A binder for this site on a SnoaL-like domain-containing protein has to cover a chemically mixed surface. Helices rich in alanine and valine lie beside a short strand and a loop, with acidic side chains and glutamines among them. The problem is to bury the small nonpolar groups without depriving their polar neighbours of hydrogen-bonding partners.

The target sequence is: MADLHDLVHRYLELWNTADPQVRAELADALFATGGGLTDPLVDVTGAAAVSAVVDAVREQFPGHLFRLAGEIDAHHEVARFTWELVPEAGGEPVVVGFDVAEATAEGRLGRVHGFLDKVPA

The binder is a nanobody, and its starting sequence is: QVQLQESGGGLVQPGGSLRLSCAASGFISSIAVSYWVRQAPEKGLEWVSKIHVKSGSTYYKDSVKGRFTVSRDNAKNTLYLQMNSLKPEDAAQYYCATVGSDNLFYSYRGQGTQVTVSS

Backbone model:
Amino acid sequence: MADLHDLVHRYLELWNTADPQVRAELADALFATGGGLTDPLVDVTGAAAVSAVVDAVREQFPGHLFRLAGEIDAHHEVARFTWELVPEAGGEPVVVGFDVAEATAEGRLGRVHGFLDKVPA
Amino acid sequence: QVQLQESGGGLVQPGGSLRLSCAASGFISSIAVSYWVRQAPEKGLEWVSKIHVKSGSTYYKDSVKGRFTVSRDNAKNTLYLQMNSLKPEDAAQYYCATVGSDNLFYSYRGQGTQVTVSS
Repeated sequence: MADLHDLVHRYLELWNTADPQVRAELADALFATGGGLTDPLVDVTGAAAVSAVVDAVREQFPGHLFRLAGEIDAHHEVARFTWELVPEAGGEPVVVGFDVAEATAEGRLGRVHGFLDKVPA
Repeated sequence: QVQLQESGGGLVQPGGSLRLSCAASGFISSIAVSYWVRQAPEKGLEWVSKIHVKSGSTYYKDSVKGRFTVSRDNAKNTLYLQMNSLKPEDAAQYYCATVGSDNLFYSYRGQGTQVTVSS
């Protein structure tokens, strides 16, 4: 039985981890075989690919963090949630996203399907 | 489209060395991260090493740290993996991959090259 709240929080922890080696290990532990991330800018499969995307995005947004906006809404094997990319120093989110995450029978993340509701100008 | 081709695999004895190459061709607008993954029949696909193109920073899975070196020749758009002190557990199909930057975050993966380690 998958704990989707835990999986989503670990997914955000992956994005907020500063050390790229630790991110790679977190992704390996989190994603199932065949899992990945699909949104308007990204379509990658596999934990290594996801962590490499995280590396690339974090390089573009130094001094920012990813946080939940609102609640995680989950049922069966799926969860939906909104997240924000915000400056650590304060201010308005620069990116707002909406994701649907799937869990596998083994209790790992499958695919994360995302939409970008706000992107930087 | 980006095409990746791995080469340099083969059969070596434990303790031996191999140098893998990954040539990229086609239209490449911007590359942020290049990396190596491997797959053995008894294991799933696992991360081996990566290089951040802008900074030149390199990262390694603990089990290969100190034995493997990832590098990139920017002029040739070629990724390398120098593998020293090879162990039987390093035997796998090795794939190179890239992630783009800016507006196009794609992961491209080649067909792989086989590394076999046996006495």

Residues are numbered sequentially along each chain, without an antibody numbering scheme. All structures and outcomes are computed predictions, and no binding has been measured. Each edit is made to the working design, meaning the best design up to that point.

## Design 1: N103->G

N103, in the binder's CDR3, only grazes target L41, and the edit removes its side chain. N103->G is likely a major setback, and it is not kept. The binder can no longer be placed on the target with confidence. So slight a contact does not explain this, although glycine may make the loop too flexible.

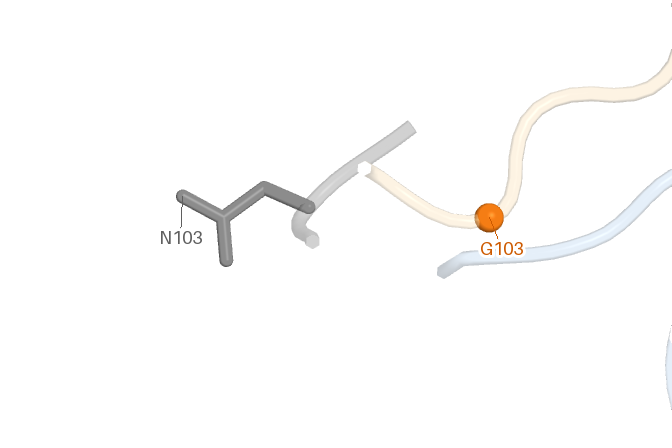
N103->G is overlaid on the earlier pose, with the old side chain gray and the new residue orange; target residues, blue in close-ups, are too distant to appear here. Each close-up shows one of several predicted models, with close polar atoms joined by dashes; the text counts only contacts that most of the models share.

## Design 2: F105->Y

F105 in CDR3 lies against target L41, V42, A56, V57 and Q60, and its backbone hydrogen-bonds to that of L41. If F105->Y is applied to the binder, binding is predicted to go up, and this becomes the working design.

Tyrosine keeps the packing on V42, A56 and V57 and the backbone bond to L41, while adding a hydrogen bond to Q60 and a backbone bond to target D43. A ring with a polar tip seems to suit a nonpolar patch bordered by glutamine, enough to outweigh the contacts that binder Y35 and W47 lose with target A49 and A48.

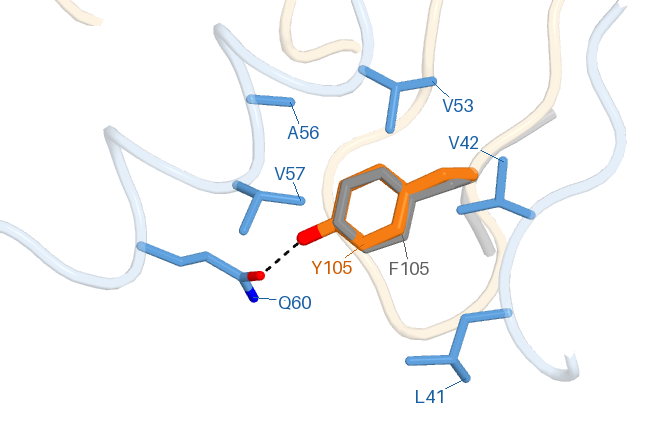
F105->Y is shown with target L41, V42, V53, A56, V57 and Q60.

## Design 3: H52->Y

H52 in CDR2 rests on target P20 and D55 and hydrogen-bonds to D55 and E59. If H52->Y is made, binding is likely to be much poorer, so histidine stays. No reliable pose emerges. Tyrosine is longer than histidine and may not fit where the smaller ring meets the two carboxylates.

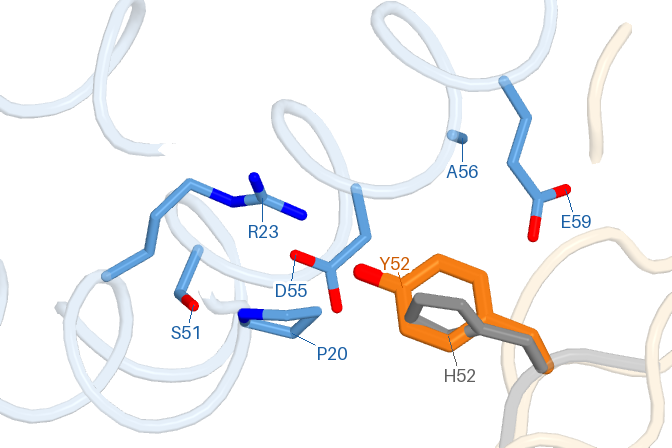
H52->Y is overlaid on the earlier pose, near target P20, R23, D55 and E59.

## Design 4: V99->F

V99 in CDR3 touches A52 and V53 on a target helix. The enlargement V99->F in the binder is predicted to weaken binding severely and is set aside. The placement of the binder becomes uncertain. A plausible reason is that valine already sits close to the helix, leaving no room for a phenyl ring.

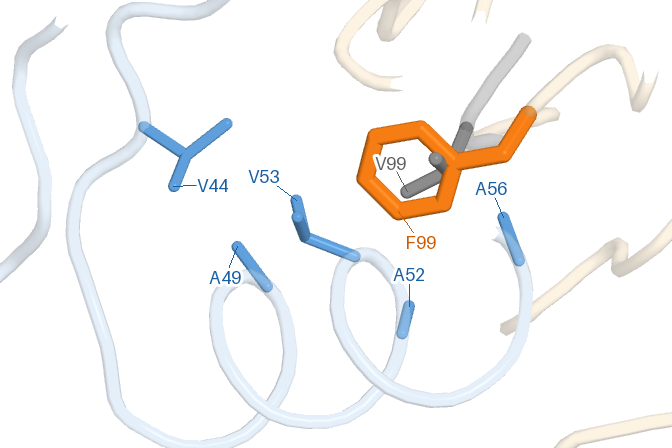
V99->F is shown with target V44, A49, A52, V53 and A56.

## Design 5: S107->G

S107 in CDR3 leans on V44 in the target strand. Here S107->G lowers predicted binding, and serine is retained.

Glycine makes no consistent contact with the target. Binder Y105 loses its backbone bond to target D43, and binder D62 and K65 lose their hydrogen bonds to target Q21. Added packing by binder Y35, W47 and Y59 apparently does not compensate. A side chain at 107 may help hold CDR3 against the strand.

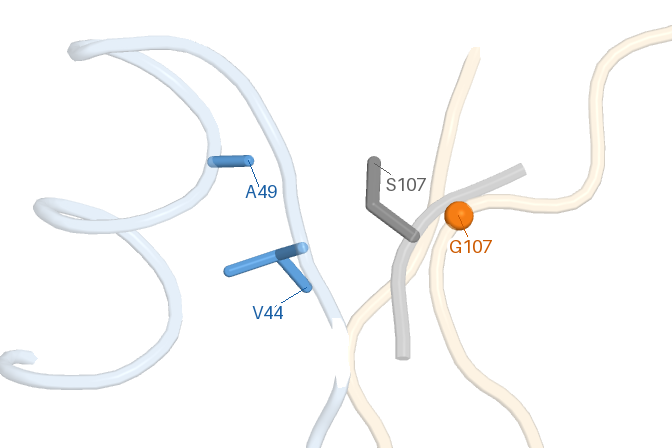
S107->G is shown with target V44 and A49.

## Design 6: Y105->V

Binder Y105 contacts target V42, A56, V57 and Q60 and pairs with the backbone of L41 and D43. Y105->V is likely a setback, so the working design keeps tyrosine.

Valine retains only the contact with V42, and the bonds from binder D62 and K65 to target Q21 again disappear. Both phenylalanine and tyrosine reach from the strand to the helix, a gap that valine is probably too short to span.

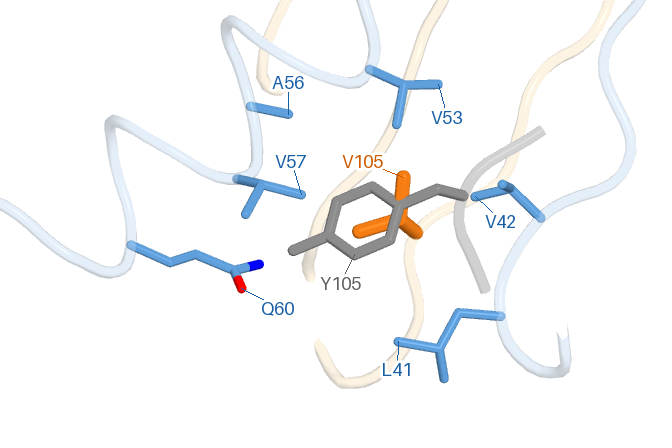
Y105->V is shown with target L41, V42, V53, A56, V57 and Q60.

## Design 7: S101->T

S101 in CDR3 makes only glancing contact with target Q60. If S101->T is applied, binding is expected to stay about flat, and the edit is not carried forward. Threonine brushes Q60 just as lightly, which suggests that its extra methyl group finds little to bury.

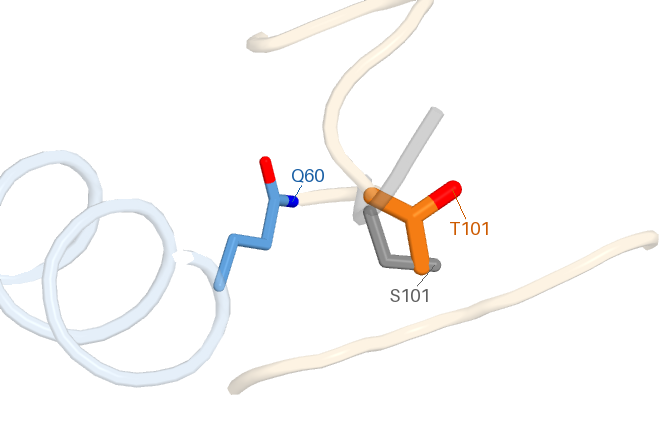
S101->T is shown with target Q60.

## Design 8: K50->T

K50 in CDR2 forms a salt bridge with target D55, hydrogen-bonds to target S51 and the backbone of P20, and lies against P20 and D55. If K50->T is made, binding is likely to be far poorer, and lysine stays.

The model finds no dependable arrangement for the complex. Threonine is short and neutral, so it presumably cannot reach these partners or offset the charge of D55.

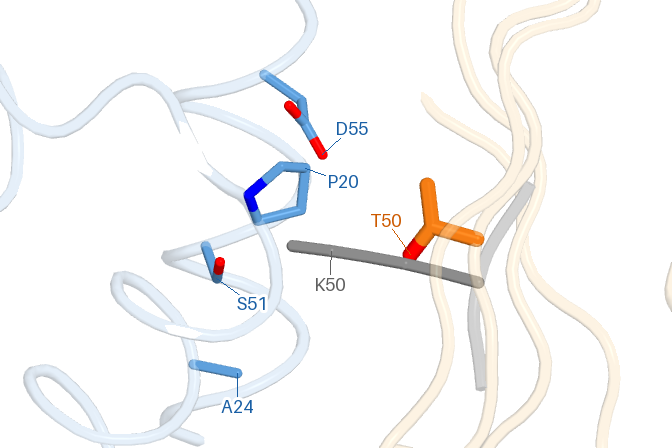
K50->T is shown with target P20, A24, S51 and D55.

## Design 9: Y59->I

Y59 in CDR2 sits against target P20. The aromatic-to-aliphatic edit Y59->I greatly weakens predicted binding and is dropped. No trustworthy pose remains to inspect. Aromatic faces often pack well on proline rings, and branched isoleucine may be a poor substitute despite being hydrophobic.

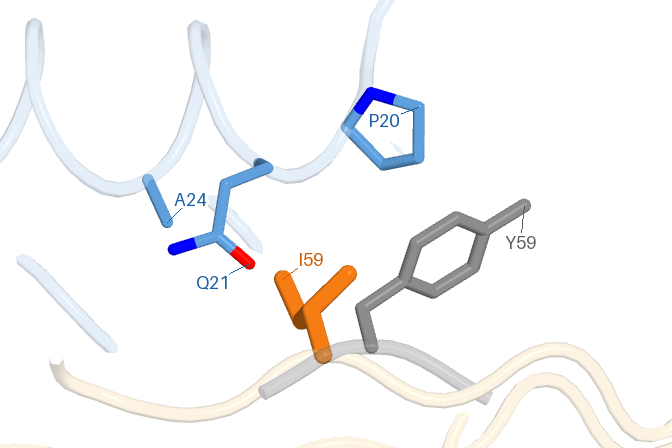
Y59->I is shown with target P20, Q21 and A24.

## Design 10: H52->F

Binder H52 touches target P20 and D55, with hydrogen bonds to D55 and E59. Here H52->F keeps predicted binding roughly steady, and the working design is unchanged.

Phenylalanine preserves the packing without the hydrogen bonds. Binder K50 also loses its hold on target P20, and binder V33 leaves target A52. The contacts do not explain why these losses cost so little. The contrast with tyrosine suggests that a ring can fit here but the added hydroxyl is hard to accommodate.

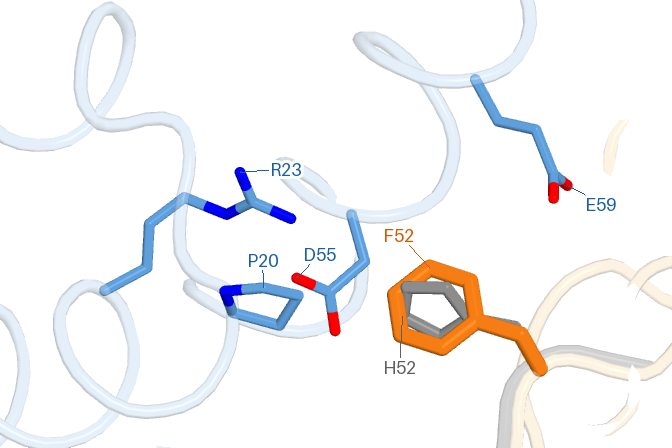
H52->F is shown with target P20, R23, D55 and E59.

## Design 11: H52->R

This edit puts a positive charge where binder H52 meets target P20 and the acidic D55 and E59. H52->R is likely a large setback and is not adopted.

The binder has no well-defined pose, so the reason is conjecture. Arginine may be too long for a space that accepts histidine or phenylalanine, and nearby target R23 could repel it. Neighbouring acids do not guarantee a useful salt bridge.

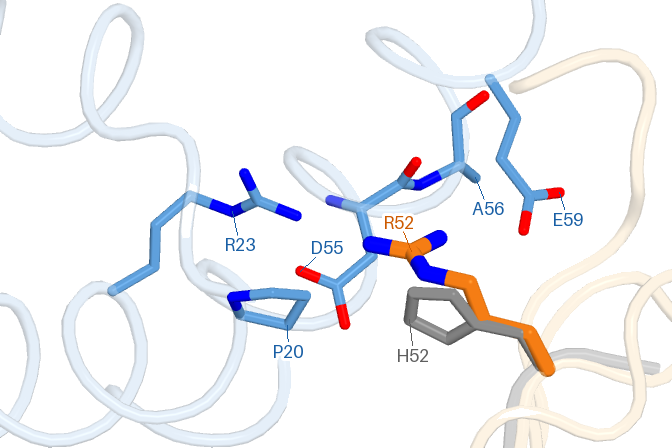
H52->R is overlaid on the earlier pose, near target P20, R23, D55, A56 and E59.

## Design 12: S107->D

Binder S107 contacts target V44, and the edit exchanges its hydroxyl for a carboxylate. If S107->D is applied, binding is predicted to go up sharply, and D107 joins Y105 in the working design.

Aspartate keeps the V44 contact and also reaches target A49, touching both strand and helix. No salt bridge appears, and the added packing seems too modest to explain the whole effect. The carboxylate may also favor a suitable loop conformation.

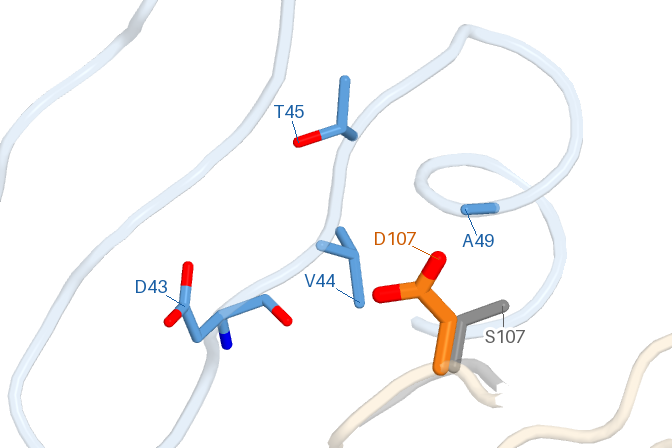
S107->D is shown with target D43, V44, T45 and A49.

## Design 13: H52->F alongside D107

With D107 present, binder H52 still rests on target P20 and D55 but hydrogen-bonds only to D55. If H52->F is made now, binding is likely to be poorer, so histidine remains.

Phenylalanine lies against target P20, D55 and E59 without a hydrogen bond. As before, binder K50 and V33 lose their contacts with target P20 and A52, respectively. These similar changes leave the different outcome unexplained, but they show that an edit predicted to be neutral in one design can be costly in another.

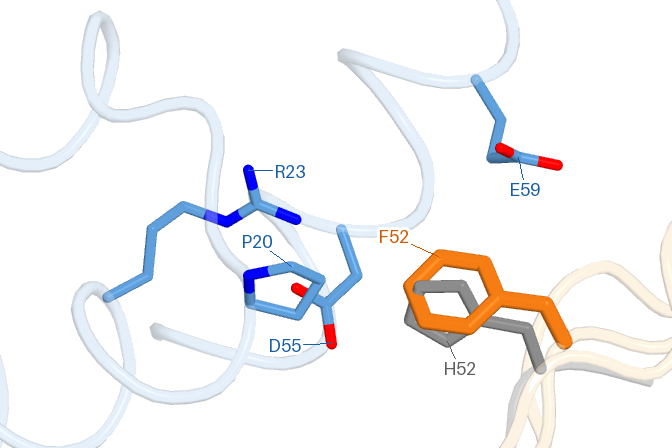
H52->F is shown beside target P20, R23, D55 and E59.

## Design 14: D107->H

Binder D107 lies against target V44 and A49. The acid-to-imidazole edit D107->H weakens modelled binding, and aspartate is kept.

Histidine touches the same residues. Elsewhere, binder W47 regains target A48, while binder D62 and K65 lose their bonds to target Q21. Reaching V44 and A49 therefore seems to be only part of aspartate's advantage, and its charge or compact shape probably matters too.

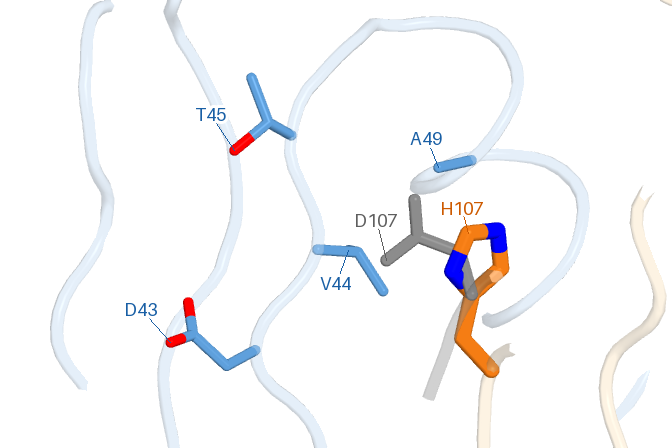
D107->H is shown with target D43, V44, T45 and A49.

## Design 15: V99->I

Binder V99 meets target A52 and V53, and the edit lengthens it by one carbon. Here V99->I leaves predicted binding about where it was, and valine stays. Isoleucine makes the same contacts. Taken with the phenylalanine result, this suggests room for a slightly larger aliphatic group, though no benefit from it.

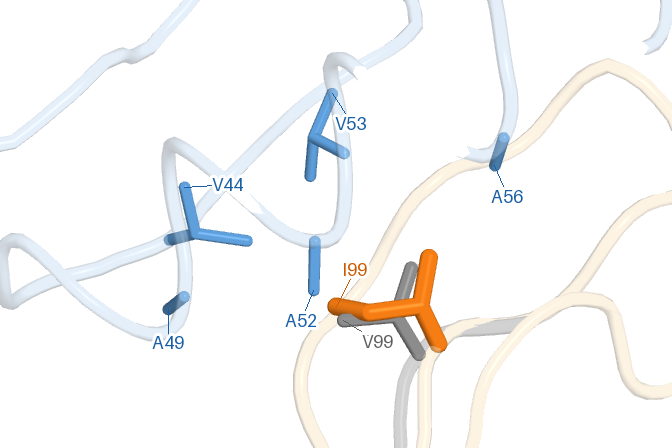
V99->I is shown with target V44, A49, A52, V53 and A56.

## Design 16: L104->V

L104 in CDR3 only skims P40 and L41 in the target loop. L104->V is likely an improvement, and it enters the working design.

Although smaller, valine settles against target L41 and V42. Binder D107 gains a hydrogen bond to the backbone of target T45, binder W47 gains a backbone hydrogen bond to target D28, and binder V99 trades target V53 for A49. The shorter, β-branched side chain may let CDR3 seat more closely, with adjustments spreading across the interface.

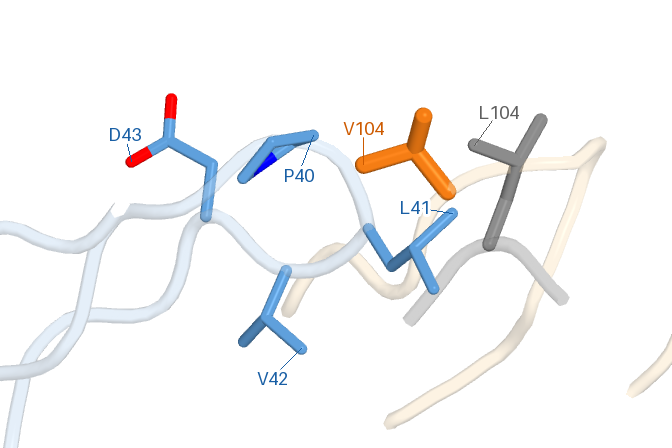
L104->V is shown with target P40, L41, V42 and D43.

## Design 17: V33->M

V33 in CDR1 rests on target A52. If V33->M is applied, binding is expected to go down, so valine is retained.

Methionine contacts target D55 instead, and the binder shifts. Binder Y35 leaves target A48 and A49 for D55, binder A32 meets target E59, and binder W47 loses its hydrogen bond to target E25. The longer side chain probably cannot fit over the alanine without displacing its neighbours.

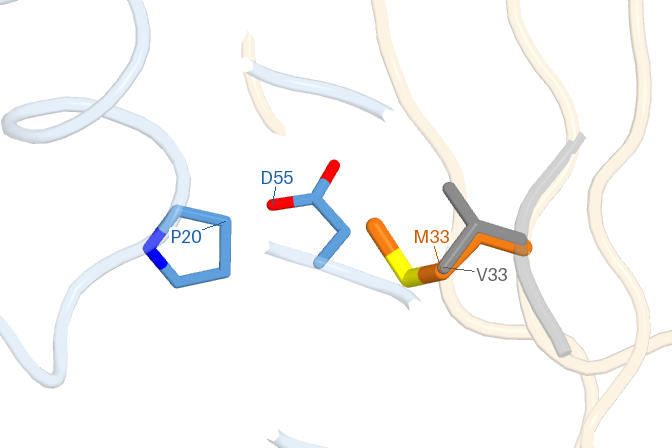
V33->M is shown with target P20 and D55, with the earlier binder overlaid on the new pose.

## The resulting interface

The best design overall is design 16, which carries F105->Y, S107->D and L104->V. It is predicted to bind far better than the start, and its interface is modelled with confidence.

Its sequence is: QVQLQESGGGLVQPGGSLRLSCAASGFISSIAVSYWVRQAPEKGLEWVSKIHVKSGSTYYKDSVKGRFTVSRDNAKNTLYLQMNSLKPEDAAQYYCATVGSDNVYYDYRGQGTQVTVSS

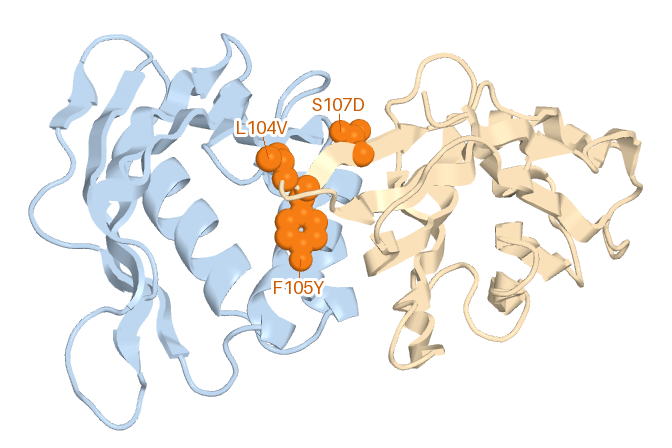
The whole final complex is shown with the target pale blue, the binder pale orange and the side chains that differ from the start as orange spheres.

The predictions favor a CDR3 that follows the target strand while touching the adjacent helix. This calls for compact valine at binder position 104, against target L41 and V42, and an aromatic residue at 105, preferably tyrosine, which pairs with the target backbone and hydrogen-bonds to Q60. At 107, aspartate is preferred to serine, glycine or histidine, lying on target V44 and A49 and bonding to the backbone of T45. Over the helical alanines, modest aliphatic side chains fare best: valine at binder position 33, and valine or isoleucine at 99.

Around target P20 and D55, the predictions favor lysine at binder position 50 for the salt bridge, histidine at 52 as a small hydrogen-bonding ring, and tyrosine at 59 against the proline. Binder Y35 adds packing on the alanines, and framework residues W47, Y60, K61, D62 and K65 make polar contacts along target Q21, E25 and D28, although no edit tests them directly.

The changes to avoid, as modelled, are long or bulky replacements at binder positions 33, 52 and 99, glycine at 103 or 107, loss of the lysine at 50, and loss of the aromatic rings at 59 and 105.